Researcher: Our target is a MerR family transcriptional regulator from Actinomycetes, possibly just one domain. What is the site like for a 63-residue minibinder?

The target sequence is: MRIGDVADKTGVSRRLLRYYEEQGLLRPTRLPNGYRQYSESDVVAVRHIRALLAAGLPTSVIAQLLHCVHDDGEQLVPSACPGMINHLRRERDRITDAITQLQGSQRALDAWLTSLAT

The starting binder is: NFLEDRVDAARRAIDALEEALERVGGGPEGDAIRERLDQMKLAYEFLRSFARFMEEQERRRSQ

The two are predicted to dock like this:
């Protein structure tokens, strides 16, 4: 099916579907004429992406989770996937590093504010 | 852990949406709340199944 069919089935705009592809959340096949071809599994994936974004997950985490699932016809379910734990650990470590860096920036700002108050 | 925090947040959002639906009932506002509730339930079940899968994978590695 084409991108417009996916948009109709999911209620997700074509612009947002292209964004999902850019973020590595979807990988539609390309036809010889350059058009994207989507499957019913892509429709199920789009529904999960939309729900997970609404639940506050960043696209990088969603991409890692989607790396190791299979479509059972209605839902994406986790499957045995070599390296899935390592993928999630790397993403957790990136998040931890970002939190540490933000906490450092917060402490620096607090120190500057304290020095200005004297 | 991160997945458990997201499961808990999704559970709380579901509870809040269910309470809002009881107050509003039917009509366009109720339909909008149901759509959000359906999305959040899908996210909750997916994240919960992933958390269980991850626990099982860790248990197998430690053996």
């Amino acid at each position: 099916m084409r991108i417009g069919d996916v948009a109709d089935k999911t209620g997700v705009s074509r612009r947002l579907l292209r964004y999902y592809e850019e973020q590595g959340l979807l990988r539609p096949t390309r036809l010889p004429n350059g058009y994207r071809q989507y499957s019913e599994s892509d429709v199920v994936a789009v529904r999960h992406i939309r729900a997970l974004l609404a639940a506050g997950l960043p696209t990088s985490v969603i991409a890692q989770l989607l790396h190791c699932v299979h479509d059972d016809g209605e839902q994406l379910v986790p499957s045995a996937c070599p390296g899935m734990i390592n993928h999630l650990r790397r993403e957790r470590d990136r998040i931890t590093d970002a939190i540490t860096q933000l906490q450092g920036s917060q402490r620096a700002l607090d120190a500057w504010l304290t020095s200005l108050a004297t | 852990n991160f997945l458990e925090d997201r499961v808990d947040a999704a559970r709380r959002a579901i509870d809040a949406l269910e309470e809002a639906l009881e107050r509003v009932g039917g009509g366009p506002e109720g339909d909008a709340i149901r759509e959000r509730l359906d999305q959040m339930k899908l996210a909750y079940e997916f994240l919960r199944s992933f958390a269980r899968f991850m626990e099982e994978q860790e248990r197998r590695r430690s053996q």

Modeller: The site combines helices with short strands and loops, and faces mainly the binder's second helix. All structures and binding outcomes here are computer predictions, not measurements.

Researcher: Each round modifies the best design so far, the parent sequence. Binder M40 rests against target A55. Does M40Q weaken binding?

Modeller: No, predicted binding looks unaffected. Q40 hydrogen-bonds to the backbone of target A54, which binder Q39 now also touches. A polar contact seems to offset a lost nonpolar one. The parent stays.

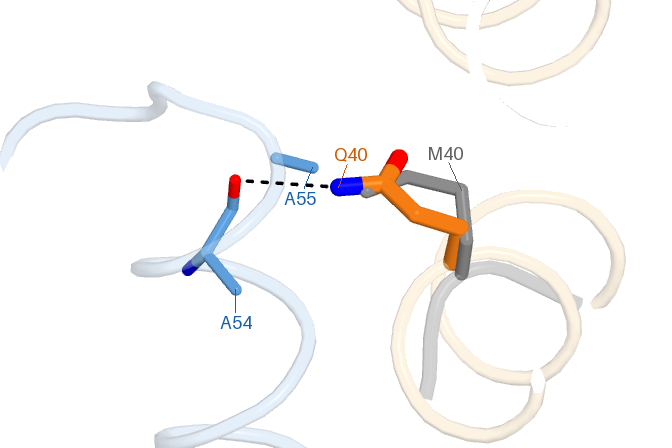
M40Q beside target A54 and A55, with the old side chain gray, the new one orange and target residues blue. Dashes in these pictures mark polar contacts in a single prediction; only those that persist from model to model count as bonds in the text.

Researcher: Binder F46 contacts target H48, L52, L65, V69 and L76, while S49 meets P78. Should F46L with S49V keep, gain or lose binding?

Modeller: It likely loses a great deal, and no reliable bound structure emerges. Leucine may underfill the ring's pocket, though valine could also contribute.

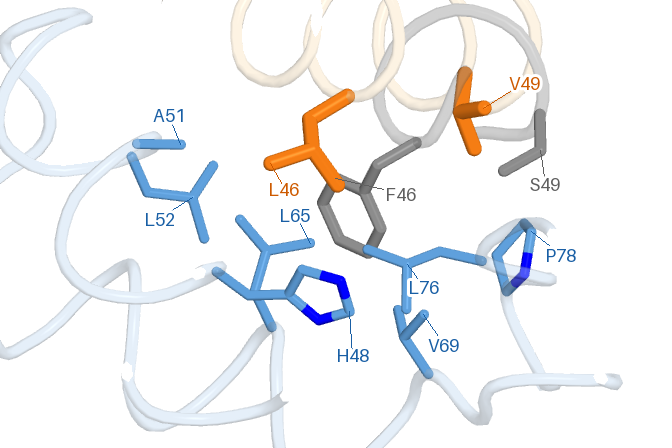
F46L and S49V with target H48, L52, L65, V69, L76 and P78.

Researcher: Binder A43 sits against target A51 and L52, and E58 forms a salt bridge with R89. Does A43P with E58D compromise binding?

Modeller: Yes, severely, in the prediction, leaving the placement uncertain. Proline may disrupt the second helix, and the shorter aspartate may miss the arginine.

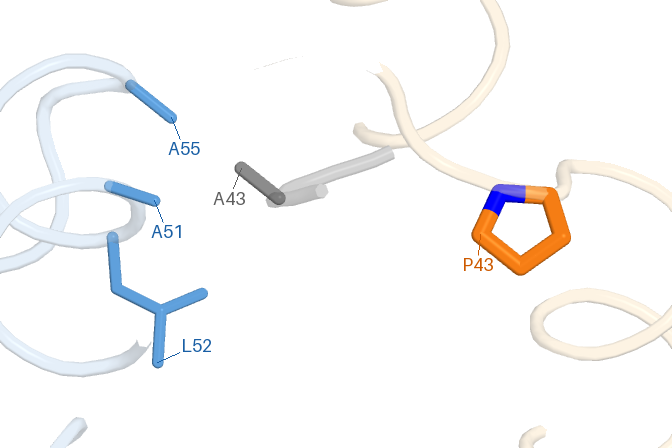
A43P overlaid on the parent's pose, near target A51, L52 and A55.

Researcher: Binder Q39 touches target A51, and M40 touches A55. Which way does Q39L with M40Q shift affinity?

Modeller: Upward; affinity likely rises, and this becomes the parent sequence. L39 lies against target R50, A51 and A54, while Q40 hydrogen-bonds to the A54 backbone. Since M40Q alone is neutral, leucine's broader nonpolar contact probably supplies the gain.

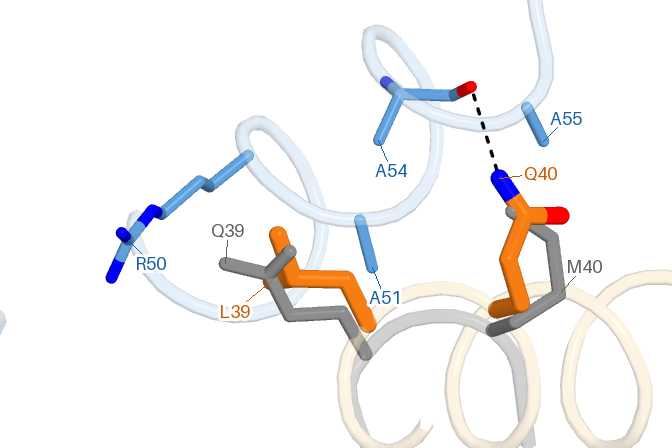
Q39L and M40Q with target R50, A51, A54 and A55.

Researcher: Binder L42 nestles against target R47, H48 and A51. Is L42K a downgrade?

Modeller: Yes, a large predicted downgrade, with no dependable binding geometry. Lysine presumably fits this patch poorly and brings positive charge near target R47.

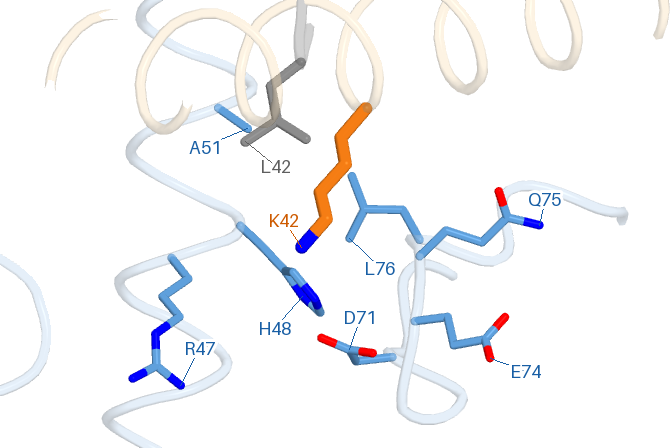
L42K with target R47, H48, A51 and their neighbours.

Researcher: Binder F50 contacts target L65, V69, P78 and M84, and M54 contacts I85 and L88. Does F50D with M54R weaken binding?

Modeller: Yes, drastically; the model cannot settle on a complex. Both swaps put charges against greasy surfaces, where shedding water is probably too costly.

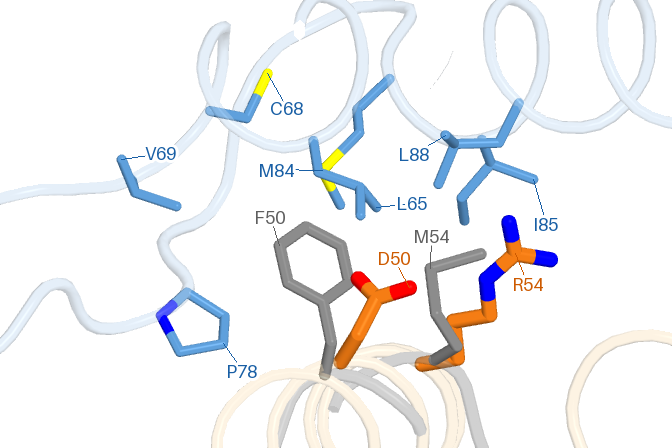
F50D and M54R overlaid on the parent's pose, near target L65, V69, P78, M84, I85 and L88.

Researcher: What should we expect from binder L42V with F50R, changing the leucine by target H48 and the ring by M84?

Modeller: A heavy predicted loss, without a trustworthy arrangement. Valine has less reach and arginine brings charge into a hydrophobic pocket; either could be responsible.

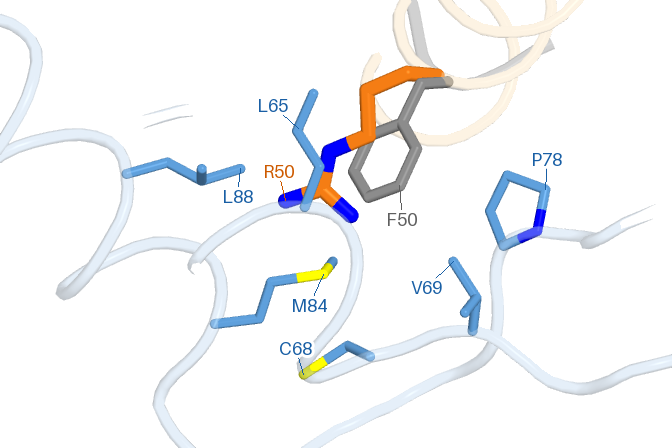
F50R overlaid on the parent's pose, near target L65, V69, P78 and M84.

Researcher: Binder L47 touches target L52 and L57, near F50's pocket around L65 and M84. Does L47Y with F50Y compromise binding?

Modeller: Yes, predicted binding falls sharply and the docking becomes unclear. Tyrosine may crowd position 47 or bury an unpartnered hydroxyl at 50.

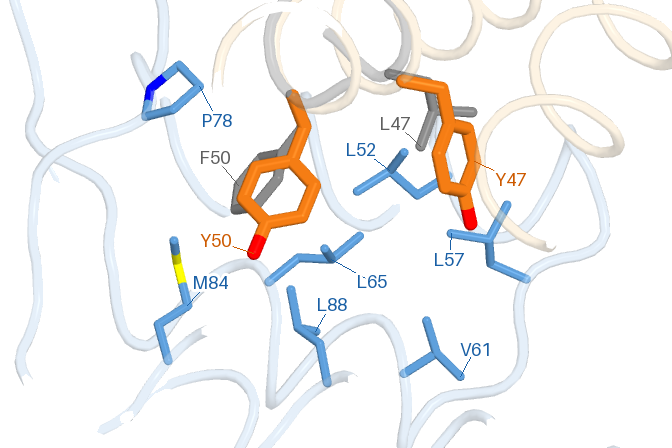
L47Y and F50Y overlaid on the parent's pose, near target L52, L57, L65 and M84.

Researcher: Binder E45 has no lasting contact with the target. Where does E45S move affinity?

Modeller: Neither way; affinity is likely about unchanged. S45 only grazes target Q75, so this position seems peripheral. The parent keeps glutamate.

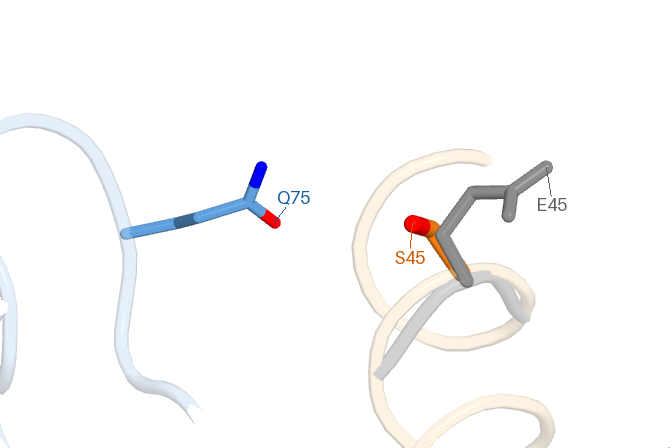
E45S beside target Q75.

Researcher: In the binder's first helix, R6 leans on target L57. Should R6W count as a downgrade?

Modeller: No, it is a predicted upgrade and the new parent sequence. W6 covers target L57 and V61, whose nonpolar surface plausibly suits the broad indole ring. Elsewhere, binder F2 moves from target V61 to L88, binder L3 gains L65, and binder S49 loosens from P78.

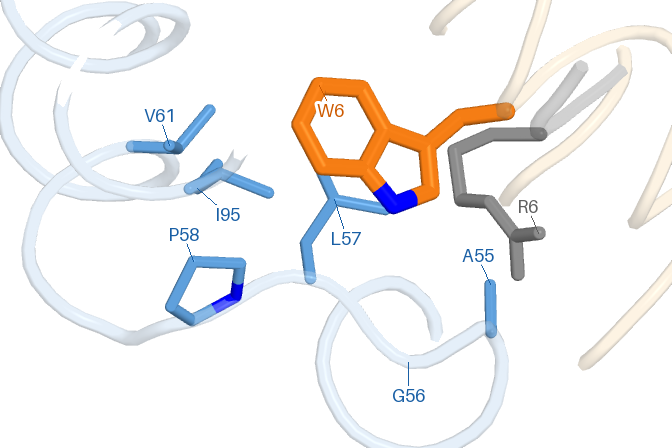
R6W with target L57, P58 and V61.

Researcher: Binder E45 still lacks a stable partner, and S49 just brushes target P78. Does E45S with S49M weaken binding?

Modeller: No, it is predicted to strengthen it, and both swaps carry forward. M49 reaches target V77 and P78, binder F53 gains contact with M84, and S45 remains unengaged. E45S alone was neutral earlier, so methionine's longer nonpolar chain is the likelier cause.

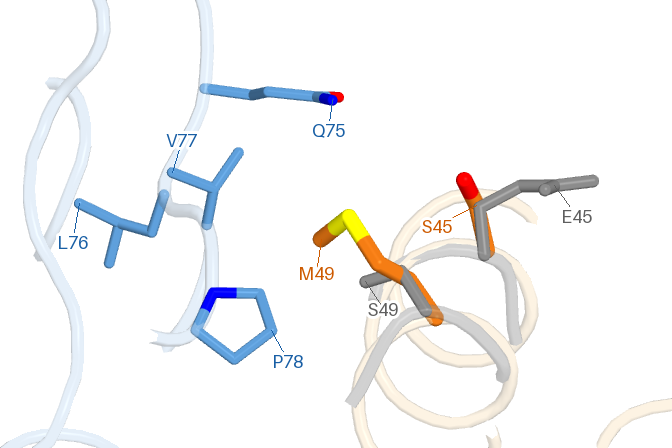
E45S and S49M with target Q75, L76, V77 and P78.

Researcher: Binder L39 covers target R50, A51 and A54, and A43 meets A51 and L52. Should L39Y with A43M keep, gain or lose binding?

Modeller: It likely loses much of it, and no clear binding mode remains. The helices approach closely here, so either larger side chain could push them apart.

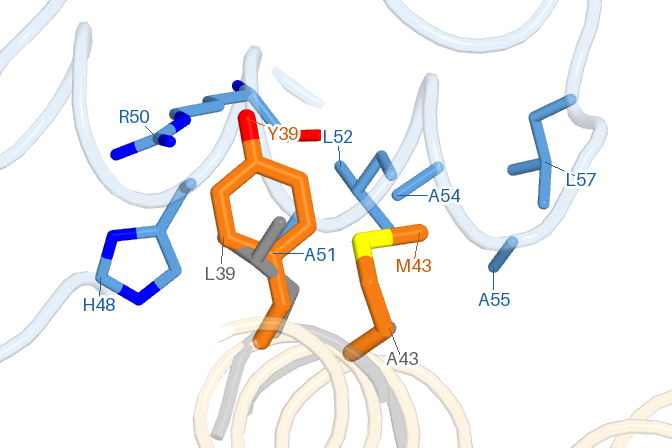
L39Y and A43M overlaid on the parent's pose, near target R50, A51, L52 and A54.

Researcher: Binder L3 touches target L65, and L42 touches R47, H48 and A51. Does L3A with L42Y compromise binding?

Modeller: Yes, greatly, in the model, which cannot place the binder reliably. Alanine may give up the first-helix contact, and tyrosine may overfill leucine's space.

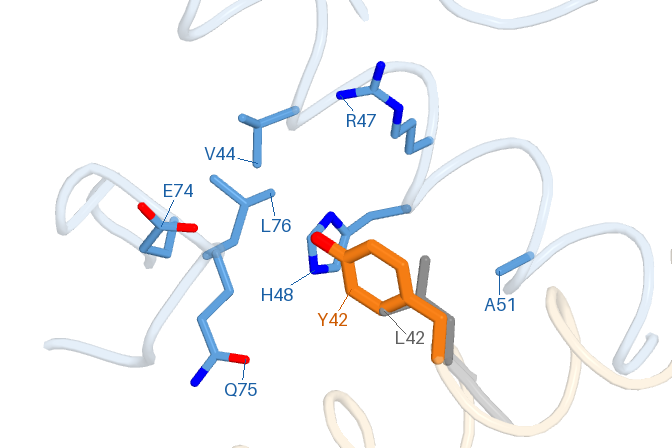
L42Y overlaid on the parent's pose, near target R47, H48 and A51.

Researcher: Binder Q40 hydrogen-bonds to target A54's backbone, and A43 adjoins A51 and L52. Which direction does Q40Y with A43Y take affinity?

Modeller: Downward; affinity likely drops steeply, with no convincing complex. A ring at 43 probably collides with the target helix, although losing glutamine's hydrogen bond could contribute.

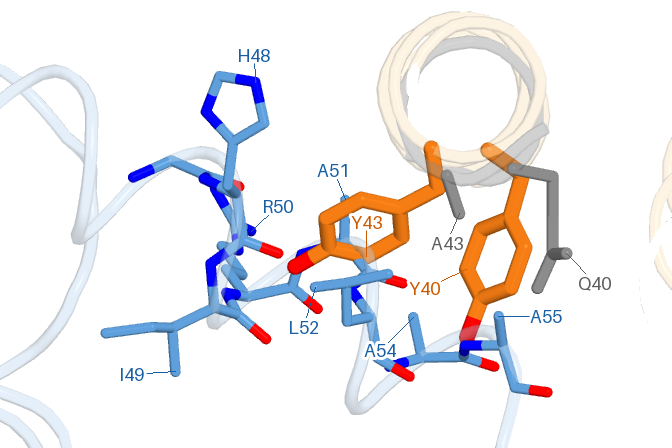
Q40Y and A43Y overlaid on the parent's pose, near target A51, L52, A54 and A55.

Researcher: Binder F53 lies over target P78, S79, A80 and M84, while L42 sits by R47, H48 and A51. Is L42I with F53Y a downgrade?

Modeller: Yes, a major predicted one, and the binder's position is unresolved. Isoleucine's earlier branching or tyrosine's hydroxyl might spoil a close fit, but the pair cannot tell us which.

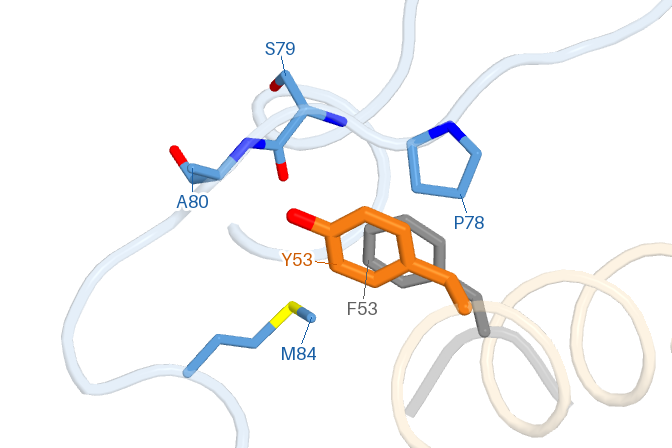
F53Y with target P78, S79, A80 and M84.

Researcher: Take binder L42 alone, against target R47, H48 and A51. Does L42M weaken binding?

Modeller: Yes, predicted binding is far weaker. M42 keeps target R47 and A51 but loses H48. Together with the other swaps here, this suggests that leucine's shape matters beyond its hydrophobicity.

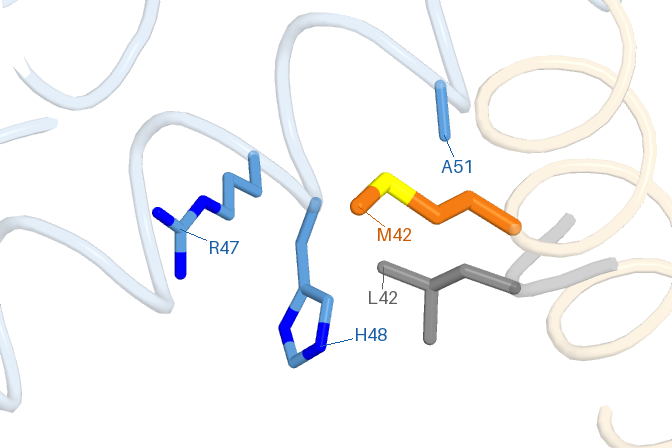
L42M with target R47, H48 and A51.

Researcher: Binder Q57 only skims target A80 and I85. Is Q57R expected to keep, gain or lose binding?

Modeller: It likely loses a great deal, with no well-defined complex. Such light contacts do not explain the drop.

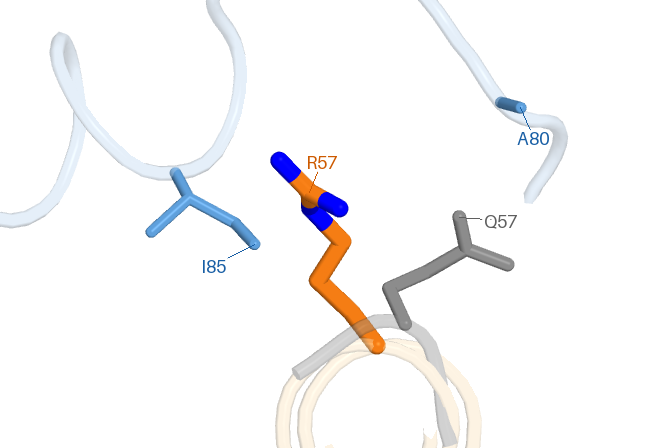
Q57R overlaid on the parent's pose, near target A80 and I85.

Researcher: Which design is best overall?

Modeller: The one carrying R6W, Q39L, M40Q, E45S and S49M. Its predicted binding is far better than the start's, and its interface is modelled with confidence.

Its sequence is: NFLEDWVDAARRAIDALEEALERVGGGPEGDAIRERLDLQKLAYSFLRMFARFMEEQERRRSQ

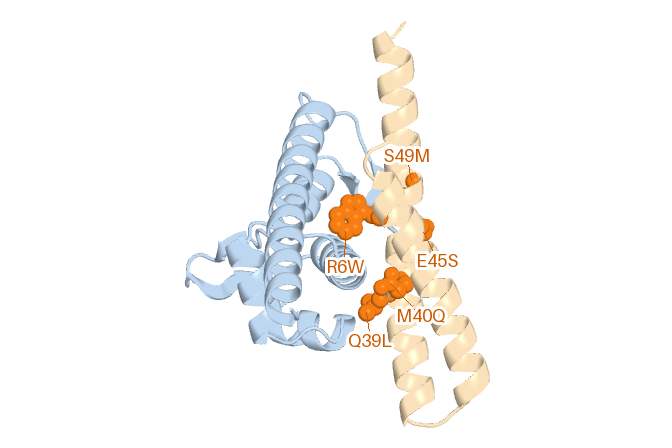
The final complex, with the target pale blue, the binder pale orange and side chains that differ from the start as orange spheres.

Researcher: What does this target want from a binder?

Modeller: The predictions favor a hydrophobic face on the second helix: L42 against target R47, H48 and A51, a small A43 and an aliphatic L47 by target L52, and phenylalanines at 46, 50 and 53 across the surface formed by target L65, V69, P78 and M84. Binder M54 extends that face to target L88. Of these positions, only 42 is changed alone, so the rest are less certain.

Around that core, they favor nonpolar reach: binder L39 by target A54, M49 by V77 and P78, and W6 by L57 and P58. Binder E35 and E58 retain salt bridges to target R50 and R89, while position 40 accepts methionine or glutamine and 45 accepts glutamate or serine. They disfavor charges or tyrosines on the hydrophobic face, bulk or proline at 43, replacements for L42, and arginine at 57.